# Antibody Fv variants against an anaerobic benzoate catabolism transcriptional regulator

The target was an anaerobic benzoate catabolism transcriptional regulator from Bacteroidota, possibly a single domain of it: MLANHLGKTTRNRRKELGIAQPHLAELAKVSTNTLCKLELGQRDPSLDVMKKLAEALGLELKIKVKKIVNGQ

The starting Fv, numbered sequentially along each chain, was: VH: EVQLVQSGRGLVRPGGSLRLSCAASGFTSSNYVMSWVRQGPGMGLEWVSTIFSFNGFTYYVDSVKGRFTISRDNSKDTLFLHMTSLRAEDTAVYYCAKVALGEDTGPLFDSWGQGTLVTVSS VL: DIVMTQSPSTLSASVGDRVTITCRASQSISNYLAWYQQKPGKAPKLLMYKASNLHTGVPSRFSGSGSGTEFTLTISSLQTDDFATYYCQKRSLTKATFGPGTKVEIK

Computed backbone of the complex, before any changes:
């Protein structure tokens, strides 16, 4: 579930920038195989891999307090 | 039309410093990549440095690491190369270049400035 | 790192000749190769990309081929405007590696 969302976000941002998978792998210092499987939702990435990809794509990883219905 | 206009020539003694500039016009993309490429007298082309606008990453050829800093001023669409601790072997024409991105085409130097001669001489 | 070489280093030819320039990579680079043309006193110009694709506005007398470690640039009928130095370049996002150049001169 989360892996599919992360994979789609990564692929969409990469295509927006016009960067091929091998080039993003080079920029982020991850293997092309790891990136390929992540984008297909076939692997849960480590936090280190997600950090490297986010930094290379000019994205931020954020953890937010969950909003509960009727409680702000 | 893309145009890259560079600063005029520089003459510097060994150990000195110089800042090159490259003013960009004719493109409005906020997600562009720029490089410096140099050419020594009678020599081939040598890539020097690259800056990525969308993530702020910078890269340098080993021979200039710690001496050269690439930067940009987004408000003026201007690329800079700040050079320090200059050596005779840094004597070259320095070109700025736009790196075109494309998943199918790949990274290419598709636009070049006119060049700036930098001479490092006693 | 990948070393790029070019041959010949200098080539003398006449208008109308068929000219072939070779670029070699020390390791496979698939078809990730570009060609640049540079005339004396001028900035380089992009000529070809992805080994065989002409850049916009480049005359059809230019063609390229190859993949892996060996690539060629061919000018089918040399014109006066084609006397220049030609550089191959390995295509990479974070760094670029140029060949040493091939100078094409008038015979």
């Amino acid at each position: 579930m989360l892996a599919n969302h992360l994979g789609k976000t990564t692929r969409n941002r990469r295509k927006e920038l016009g960067i091929a998978q091998p080039h993003l792998a080079e920029l982020a210092k991850v293997s092309t195989n790891t990136l390929c499987k992540l984008e297909l939702g076939q692997r849960d990435p480590s936090l280190d891999v997600m950090k490297k990809l986010a930094e290379a794509l000019g994205l931020e990883l954020k953890i937010k307090v969950k909003k509960i219905v009727n409680g702000q | 039309e893309v145009q890259l206009v560079q600063s005029g020539r520089g003459l510097v003694r060994p150990g000195g410093s110089l800042r090159l500039s490259c003013a960009a016009s004719g493109f409005t993309s906020s997600n562009y990549v720029m490089s410096w490429v140099r050419q020594g007298p009678g020599m081939g082309l040598e890539w020097v440095s690259t800056i990525f606008s969308f993530n702020g990453f910078t890269y340098y050829v080993d021979s200039v690491k710690g001496r050269f800093t690439i930067s940009r001023d987004n408000s003026k669409d201007t690329l800079f190369l700040h050079m320090t601790s200059l050596r005779a072997e840094d004597t070259a024409v320095y070109y700025c270049a736009k790196v075109a991105l494309g998943e199918d085409t790949g990274p290419l130097f598709d636009s070049w400035g006119q060049g700036t001669l930098v001479t490092v001489s006693s | 790192d990948i070393v790029m070489t070019q041959s010949p280093s200098t080539l003398s030819a006449s208008v109308g000749d068929r000219v072939t320039i070779t670029c070699r990579a020390s390791q496979s680079i698939s078809n990730y190769l570009a060609w640049y043309q540079q005339k004396p006193g001028k900035a380089p110009k992009l000529l070809m990309y992805k080994a065989s694709n002409l850049h916009t506005g480049v005359p059809s007398r230019f063609s390229g081929s190859g993949s892996g470690t060996e690539f060629t640039l061919t000018i089918s009928s040399l014109q006066t405007d084609d006397f220049a130095t030609y550089y191959c370049q390995k295509r990479s996002l974070t760094k670029a590696t140029f060949g040493p150049g091939t100078k094409v001169e008038i015979k």

All structures and binding outcomes here were predicted by computation, and none was measured.

## VH Arg59 and Ala101

The first mutant had arginine in place of VH Tyr59, which packed on target Leu27, and alanine in place of VH Leu101, which grazed target Leu17, Gly18 and Ile19. It was predicted to bind far worse, so the starting Fv remained the template. No reliable complex emerged, and the two changes could not be judged separately.

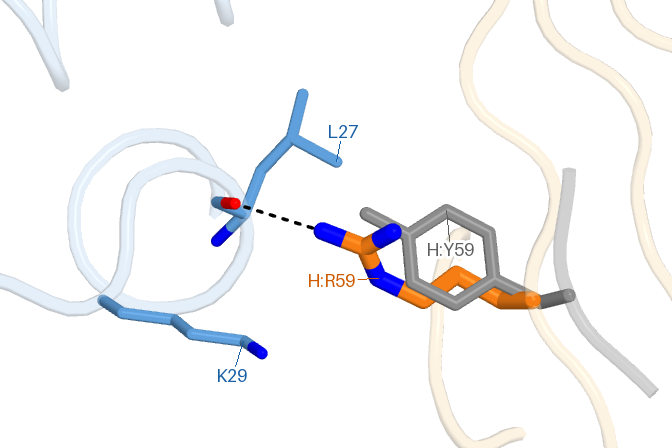
Arginine in place of VH Tyr59 near target Leu27 and Lys29, with the old side chain gray, the new one orange and target residues blue. These views use one predicted model apiece and draw its polar contacts as dashes; the description keeps to bonds found in a majority of the models.

## VH Arg59 and Phe101

Arginine in place of VH Tyr59 was next paired with phenylalanine in place of VH Leu101. Predicted engagement waned, and the template stayed. Arg59 hydrogen-bonded to the backbone of target Leu27, Phe101 packed on target Gly18 and Ile19, and VL Thr94 lost its backbone hydrogen bond to target Glu26. Alongside Arg59, phenylalanine fared better than alanine, perhaps by covering more of the target's loop.

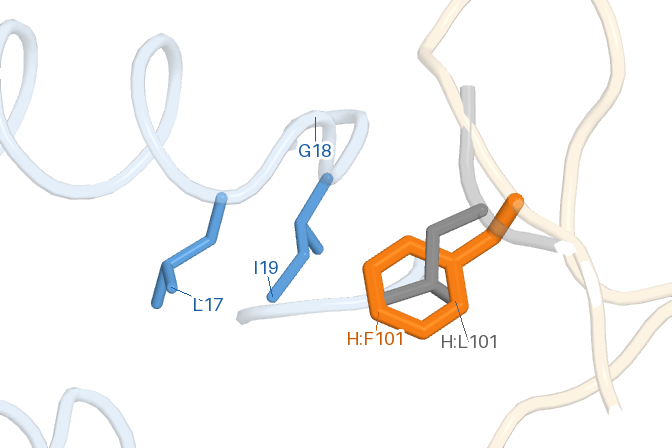
Phenylalanine in place of VH Leu101, with target Leu17, Gly18 and Ile19.

## VL Tyr92

This mutant had tyrosine in place of VL Ser92, a CDR-L3 residue hydrogen-bonded to target Glu26. The change seemed not to matter for predicted binding and was not kept. Tyr92 only brushed Glu26, suggesting that the serine's bond was dispensable, perhaps because VL Thr94 also bonded to that glutamate.

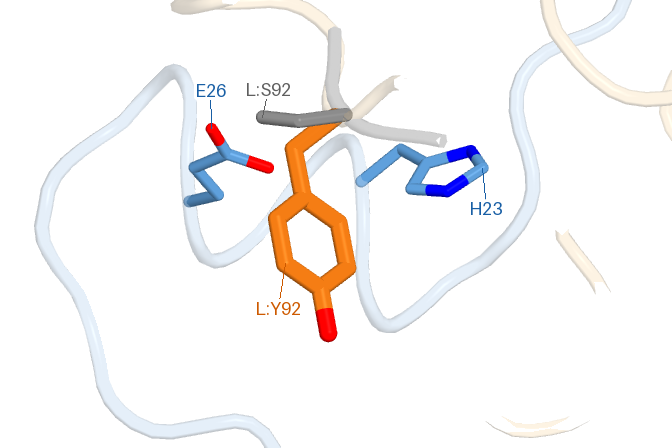
Tyrosine in place of VL Ser92, with target His23 and Glu26.

## VH Leu102 and Gln103

CDR-H3 received leucine in place of VH Gly102 and glutamine in place of VH Glu103. Both original residues hydrogen-bonded, backbone to backbone, with target Gly18, and Glu103 also formed salt bridges with target Arg14 and Lys15. The mutant was predicted to bind far worse and was dropped. It had no dependable pose. Neutral glutamine cannot form salt bridges, a plausible cause, although the leucine may have contributed.

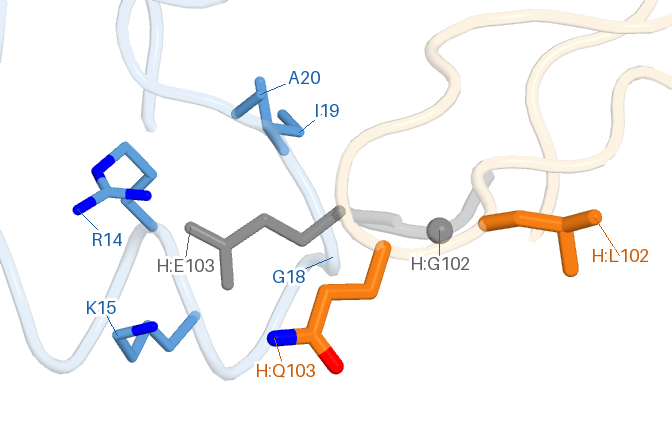
Leucine in place of VH Gly102 and glutamine in place of VH Glu103, laid onto the template's pose by target Arg14, Lys15 and Gly18.

## VH Asn104

Asparagine in place of VH Asp104 altered a residue with no steady target contact. Predicted engagement weakened, and the template stood. Asn104 made no steady contact either, while VH Phe57 stopped packing on target Leu27. The contacts did not explain how the effect arose.

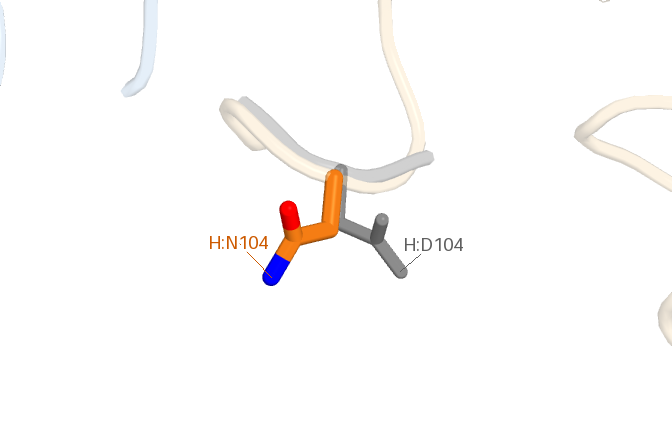
Asparagine in place of VH Asp104, with no target residue close enough to draw.

## VH Phe101 and Leu107

Phenylalanine in place of the loosely contacting VH Leu101 came with leucine in place of VH Pro107, which packed on target His23. The pair seemed to hurt predicted binding badly and was discarded. No convincing complex formed. Losing the proline's rigid ring may have loosened CDR-H3, but neither change was tested alone.

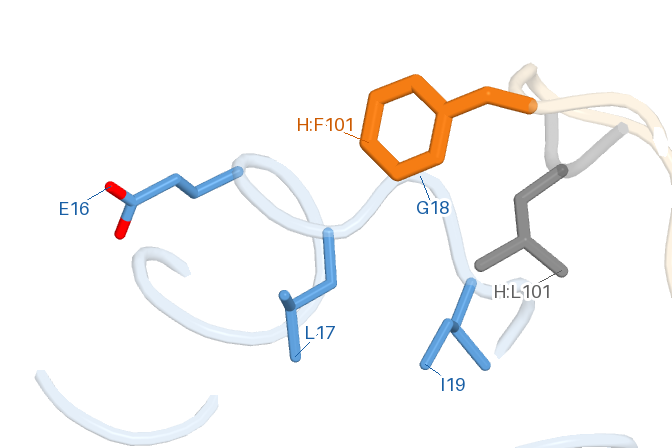
Phenylalanine in place of VH Leu101, laid onto the template's pose by target Leu17, Gly18 and Ile19.

## VH Leu54

This mutant had leucine in place of VH Phe54, a CDR-H2 residue packed against target Leu17, Ile19 and Leu27. It was predicted to bind far worse and was set aside. It could not be placed reliably on the target. Since leucine is also hydrophobic, this nonpolar patch probably needed the size or flat face of the ring.

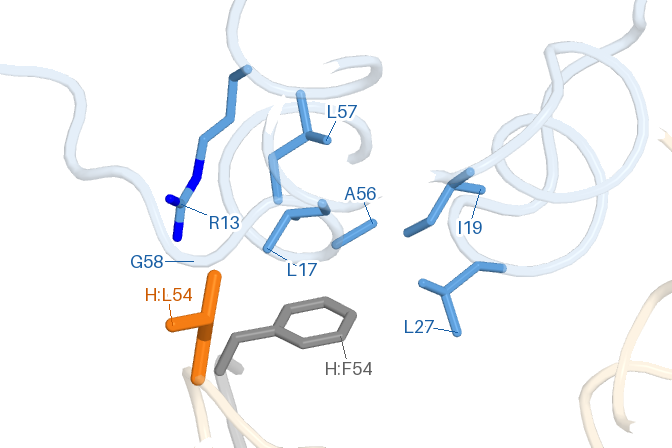
Leucine in place of VH Phe54, laid onto the template's pose by target Leu17, Ile19 and Leu27.

## VH Met54 and Phe101

Methionine in place of VH Phe54 was combined with phenylalanine in place of VH Leu101, both positions lying near target Leu17 and Ile19. Predicted engagement fell sharply, leaving the template unchanged. Again no reliable pose emerged. The result fitted a need for the ring at VH position 54, though Phe101 could have shared the blame.

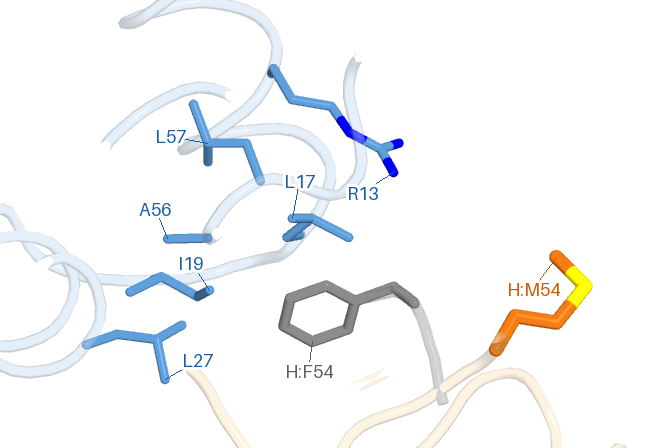
Methionine in place of VH Phe54, laid onto the template's pose by target Leu17, Ile19 and Leu27.

## VH Ile52

Isoleucine in place of VH Phe52 altered another ring that packed on target Leu27. The change seemed to help predicted binding, and this mutant became the template. Ile52 still packed on Leu27, but VH Phe54 lost target Ile19, VH Phe57 lost Leu27, and VL Thr94 lost its backbone bond to target Glu26. Those losses did not explain the gain; a compact, branched side chain may simply have fitted better.

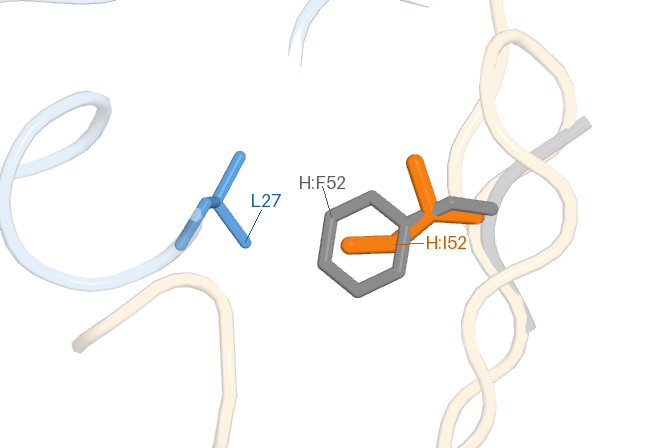
Isoleucine in place of VH Phe52, with target Leu27.

## VH Asp55 and Tyr102

The Ile52 template received aspartate in place of VH Asn55, which hydrogen-bonded to the backbone of target Ala56, and tyrosine in place of VH Gly102, beside target Gly18. The mutant was predicted to bind far worse and was dropped. Its pose was unreliable. Aspartate's side chain cannot donate a hydrogen bond and may have been repelled by target Glu55, but the bulky tyrosine was also a possible cause.

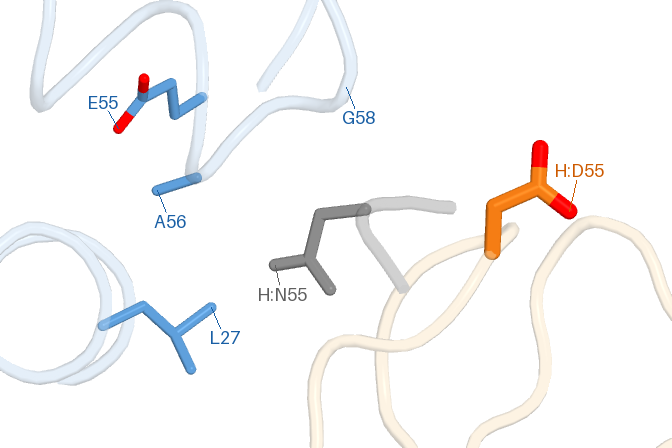
Aspartate in place of VH Asn55, laid onto the template's pose by target Glu55 and Ala56.

## VH Met31

This mutant had methionine in place of VH Asn31, a CDR-H1 residue resting on target Leu17. Predicted engagement persisted essentially unchanged, so the template stayed. Met31 made no steady contact, and VH Glu103 lost its backbone bond to target Gly18. VH Tyr32 took over the packing on Leu17, which may have compensated.

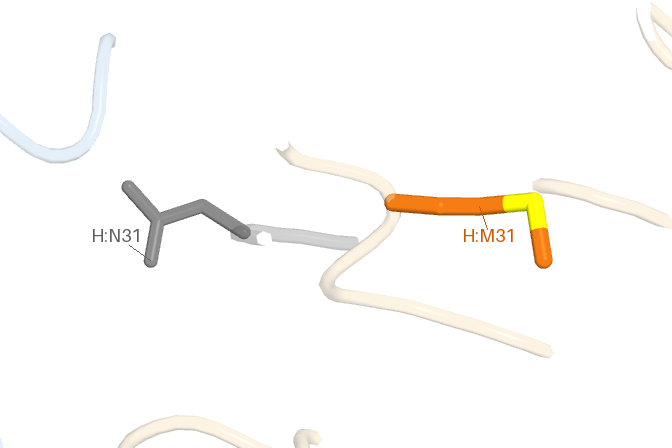
Methionine in place of VH Asn31, with the template laid onto the new pose and no target residue close enough to draw.

## VH Lys102 and VL Leu91

Lysine in place of VH Gly102, the backbone partner of target Gly18, came with leucine in place of VL Arg91, which had no steady contact. The pair seemed to improve predicted binding, and both changes joined Ile52 in the template.

Lys102 kept the bond to Gly18, so glycine was not required for it. The backbone of Leu91 hydrogen-bonded to target His23, that of VL Leu93 bonded to target Glu26, and VH Glu103 gained packing on target Lys15. CDR-L3 may have settled more closely against the target's helix, but neither change could be credited alone.

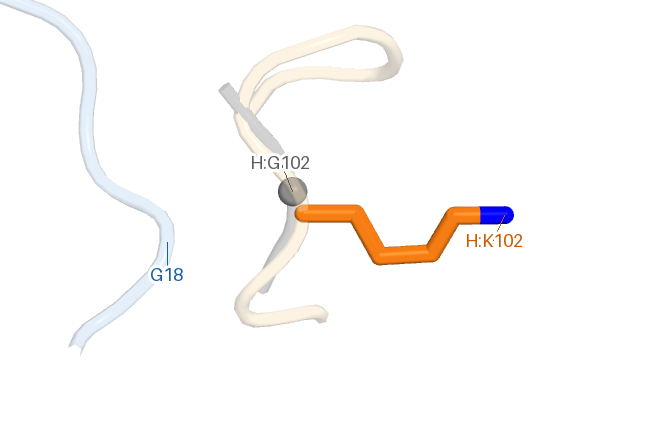
Lysine in place of VH Gly102, with target Gly18.

## VL Gly30 and Trp32

CDR-L1 received glycine in place of VL Ser30, which had no steady contact, and tryptophan in place of VL Tyr32, which packed on target Pro22 and His23. The mutant was predicted to bind about as well as the template and was not adopted. Gly30 stayed clear of the target, while the larger Trp32 additionally reached target Ala20.

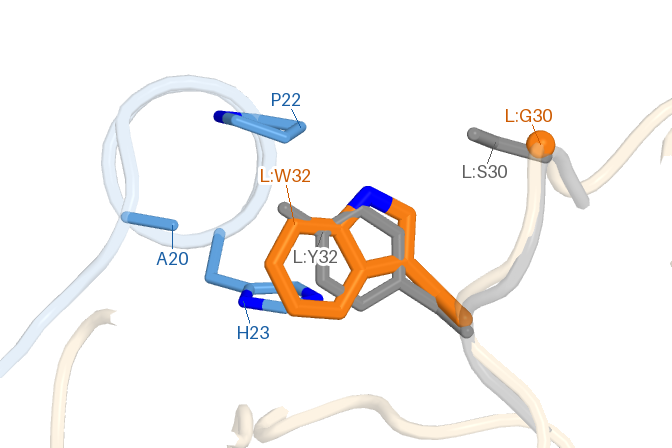
Glycine in place of VL Ser30 and tryptophan in place of VL Tyr32, with target Ala20, Pro22 and His23.

## VL Trp32

Tryptophan in place of VL Tyr32, against target Pro22 and His23, was then tested alone. Predicted engagement held steady, as did the template. Trp32 again reached target Ala20 and VH Phe54 regained target Ile19, but VL Leu93 stopped packing on His23 and VH Glu103 on target Lys15. Gains and losses apparently cancelled.

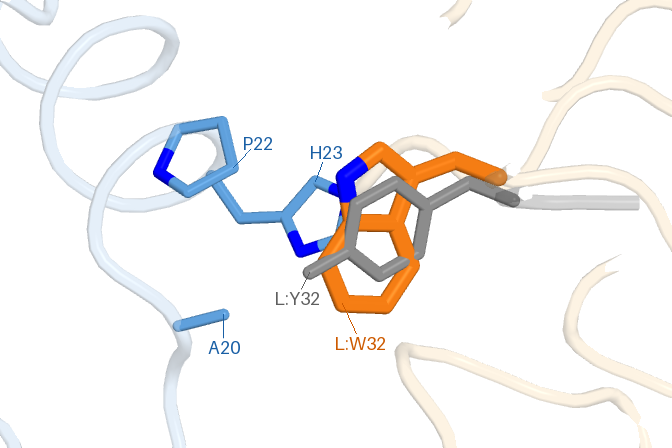
Tryptophan alone in place of VL Tyr32, with target Ala20, Pro22 and His23.

## VH Gln52 and VL Pro91

This mutant had glutamine in place of VH Ile52, on target Leu27, and proline in place of VL Leu91, whose backbone bonded to target His23. The pair seemed to hurt predicted binding severely and was discarded. Gln52 still touched Leu27, but VH Tyr59 and VL Thr94 no longer packed there, and Pro91 made no steady contact. A polar amide probably suited the leucine poorly.

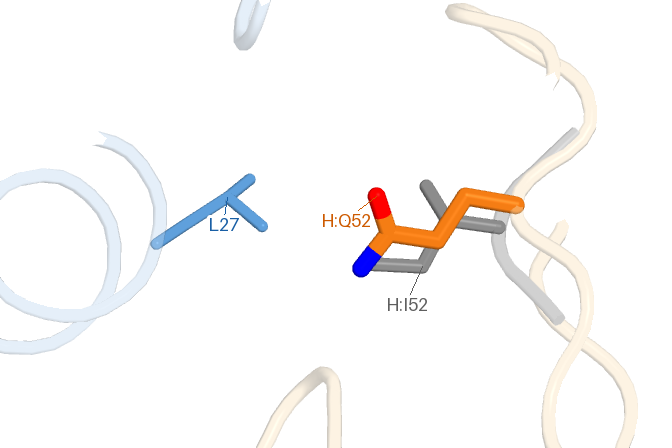
Glutamine in place of VH Ile52, with target Leu27.

## VL Pro91

Proline in place of VL Leu91, the partner of target His23, was next made alone. The mutant was predicted to bind worse and was not kept. Pro91 only grazed His23, and VL Leu93 lost its packing on His23 and its backbone bond to target Glu26, although VL Lys90 gained a salt bridge to Glu26. Proline probably distorted the CDR-L3 backbone. The drop was smaller than in the double mutant, implying that Gln52 had added its own cost.

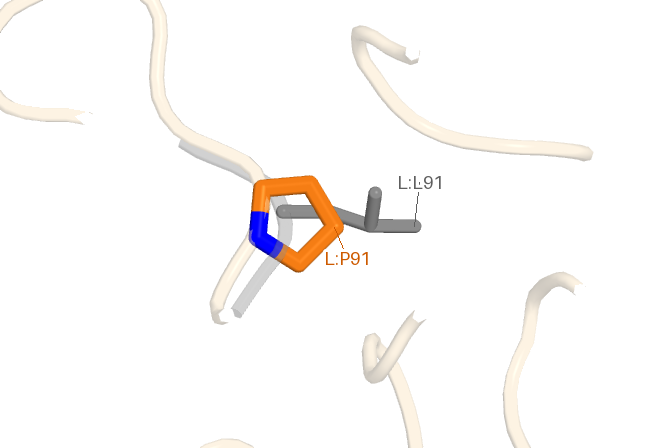
Proline in place of VL Leu91, with no target residue close enough to draw.

## VL Trp32 and Ser95

Tryptophan in place of VL Tyr32, on target Pro22 and His23, was paired with serine in place of VL Lys95, which had no steady contact. Predicted engagement was about the same, and the template remained. The contacts resembled those with Trp32 alone, and Ser95 stayed off the target, suggesting that the lysine contributed little.

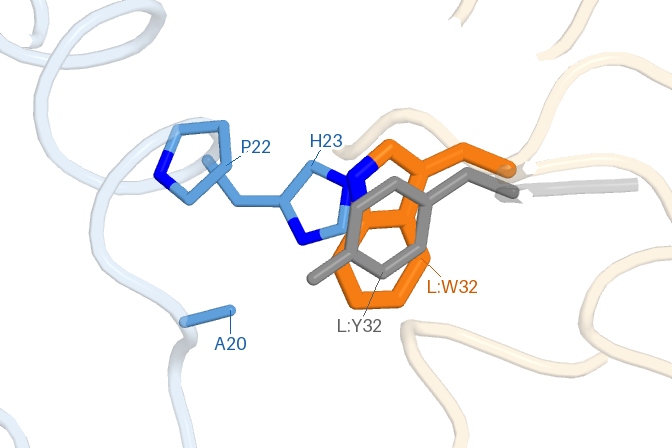
Tryptophan in place of VL Tyr32 in the Ser95 mutant, with target Ala20, Pro22 and His23.

## VL Trp32 and Ser94

Tryptophan in place of VL Tyr32 was also paired with serine in place of VL Thr94, which hydrogen-bonded to target Glu26 and packed on Glu26 and Leu27. The changes seemed not to matter for predicted binding and were not kept. Ser94 retained the bond but lost Leu27, so threonine's methyl group appeared expendable.

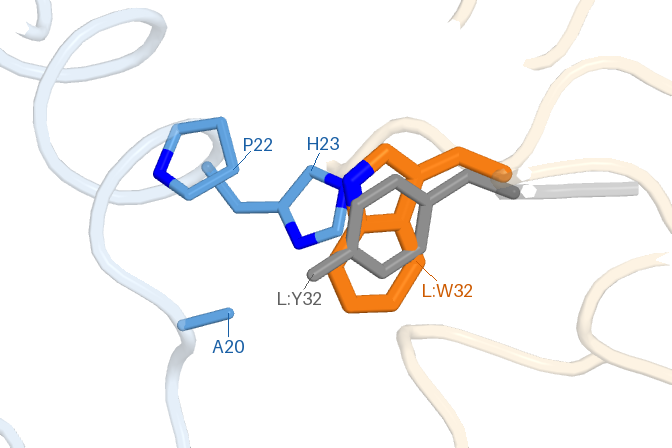
Tryptophan in place of VL Tyr32 in the Ser94 mutant, with target Ala20, Pro22 and His23.

## The resulting design

The best design had isoleucine in place of VH Phe52, lysine in place of VH Gly102 and leucine in place of VL Arg91. Its interface was modelled with confidence, and it was predicted to bind far better than the starting Fv.

Its sequence was: VH: EVQLVQSGRGLVRPGGSLRLSCAASGFTSSNYVMSWVRQGPGMGLEWVSTIISFNGFTYYVDSVKGRFTISRDNSKDTLFLHMTSLRAEDTAVYYCAKVALKEDTGPLFDSWGQGTLVTVSS VL: DIVMTQSPSTLSASVGDRVTITCRASQSISNYLAWYQQKPGKAPKLLMYKASNLHTGVPSRFSGSGSGTEFTLTISSLQTDDFATYYCQKLSLTKATFGPGTKVEIK

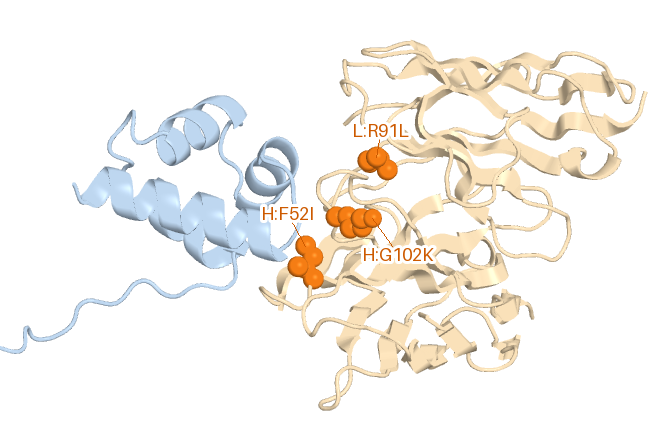
The final complex, with the target pale blue, the binder pale orange and side chains that differ from the start as orange spheres.

## What the predictions favored

Around target Leu17 and Leu27, the predictions favored hydrophobic side chains of particular shapes: phenylalanine at VH 54 and the smaller isoleucine at VH 52, supported by VH Tyr59. Along the target's Gly18 loop, they favored backbone pairing by VH Lys102 and Glu103, with the glutamate's charge facing target Arg14 and Lys15. At target His23 and Glu26, they favored backbone hydrogen bonds from CDR-L3, seen when VL Leu91 accompanied VH Lys102, with a small hydroxyl side chain at VL 94. Either tyrosine or tryptophan served at VL 32, and the changes tried at VH 31 and VL 30, 92 and 95 made little difference.

The predictions argued against leucine at VH 54, glutamine at VH 52, proline at VL 91 and asparagine at VH 104. They also favored keeping VH Asn55, Tyr59, Glu103 and Pro107, with less certainty, because those residues were only ever replaced alongside another change.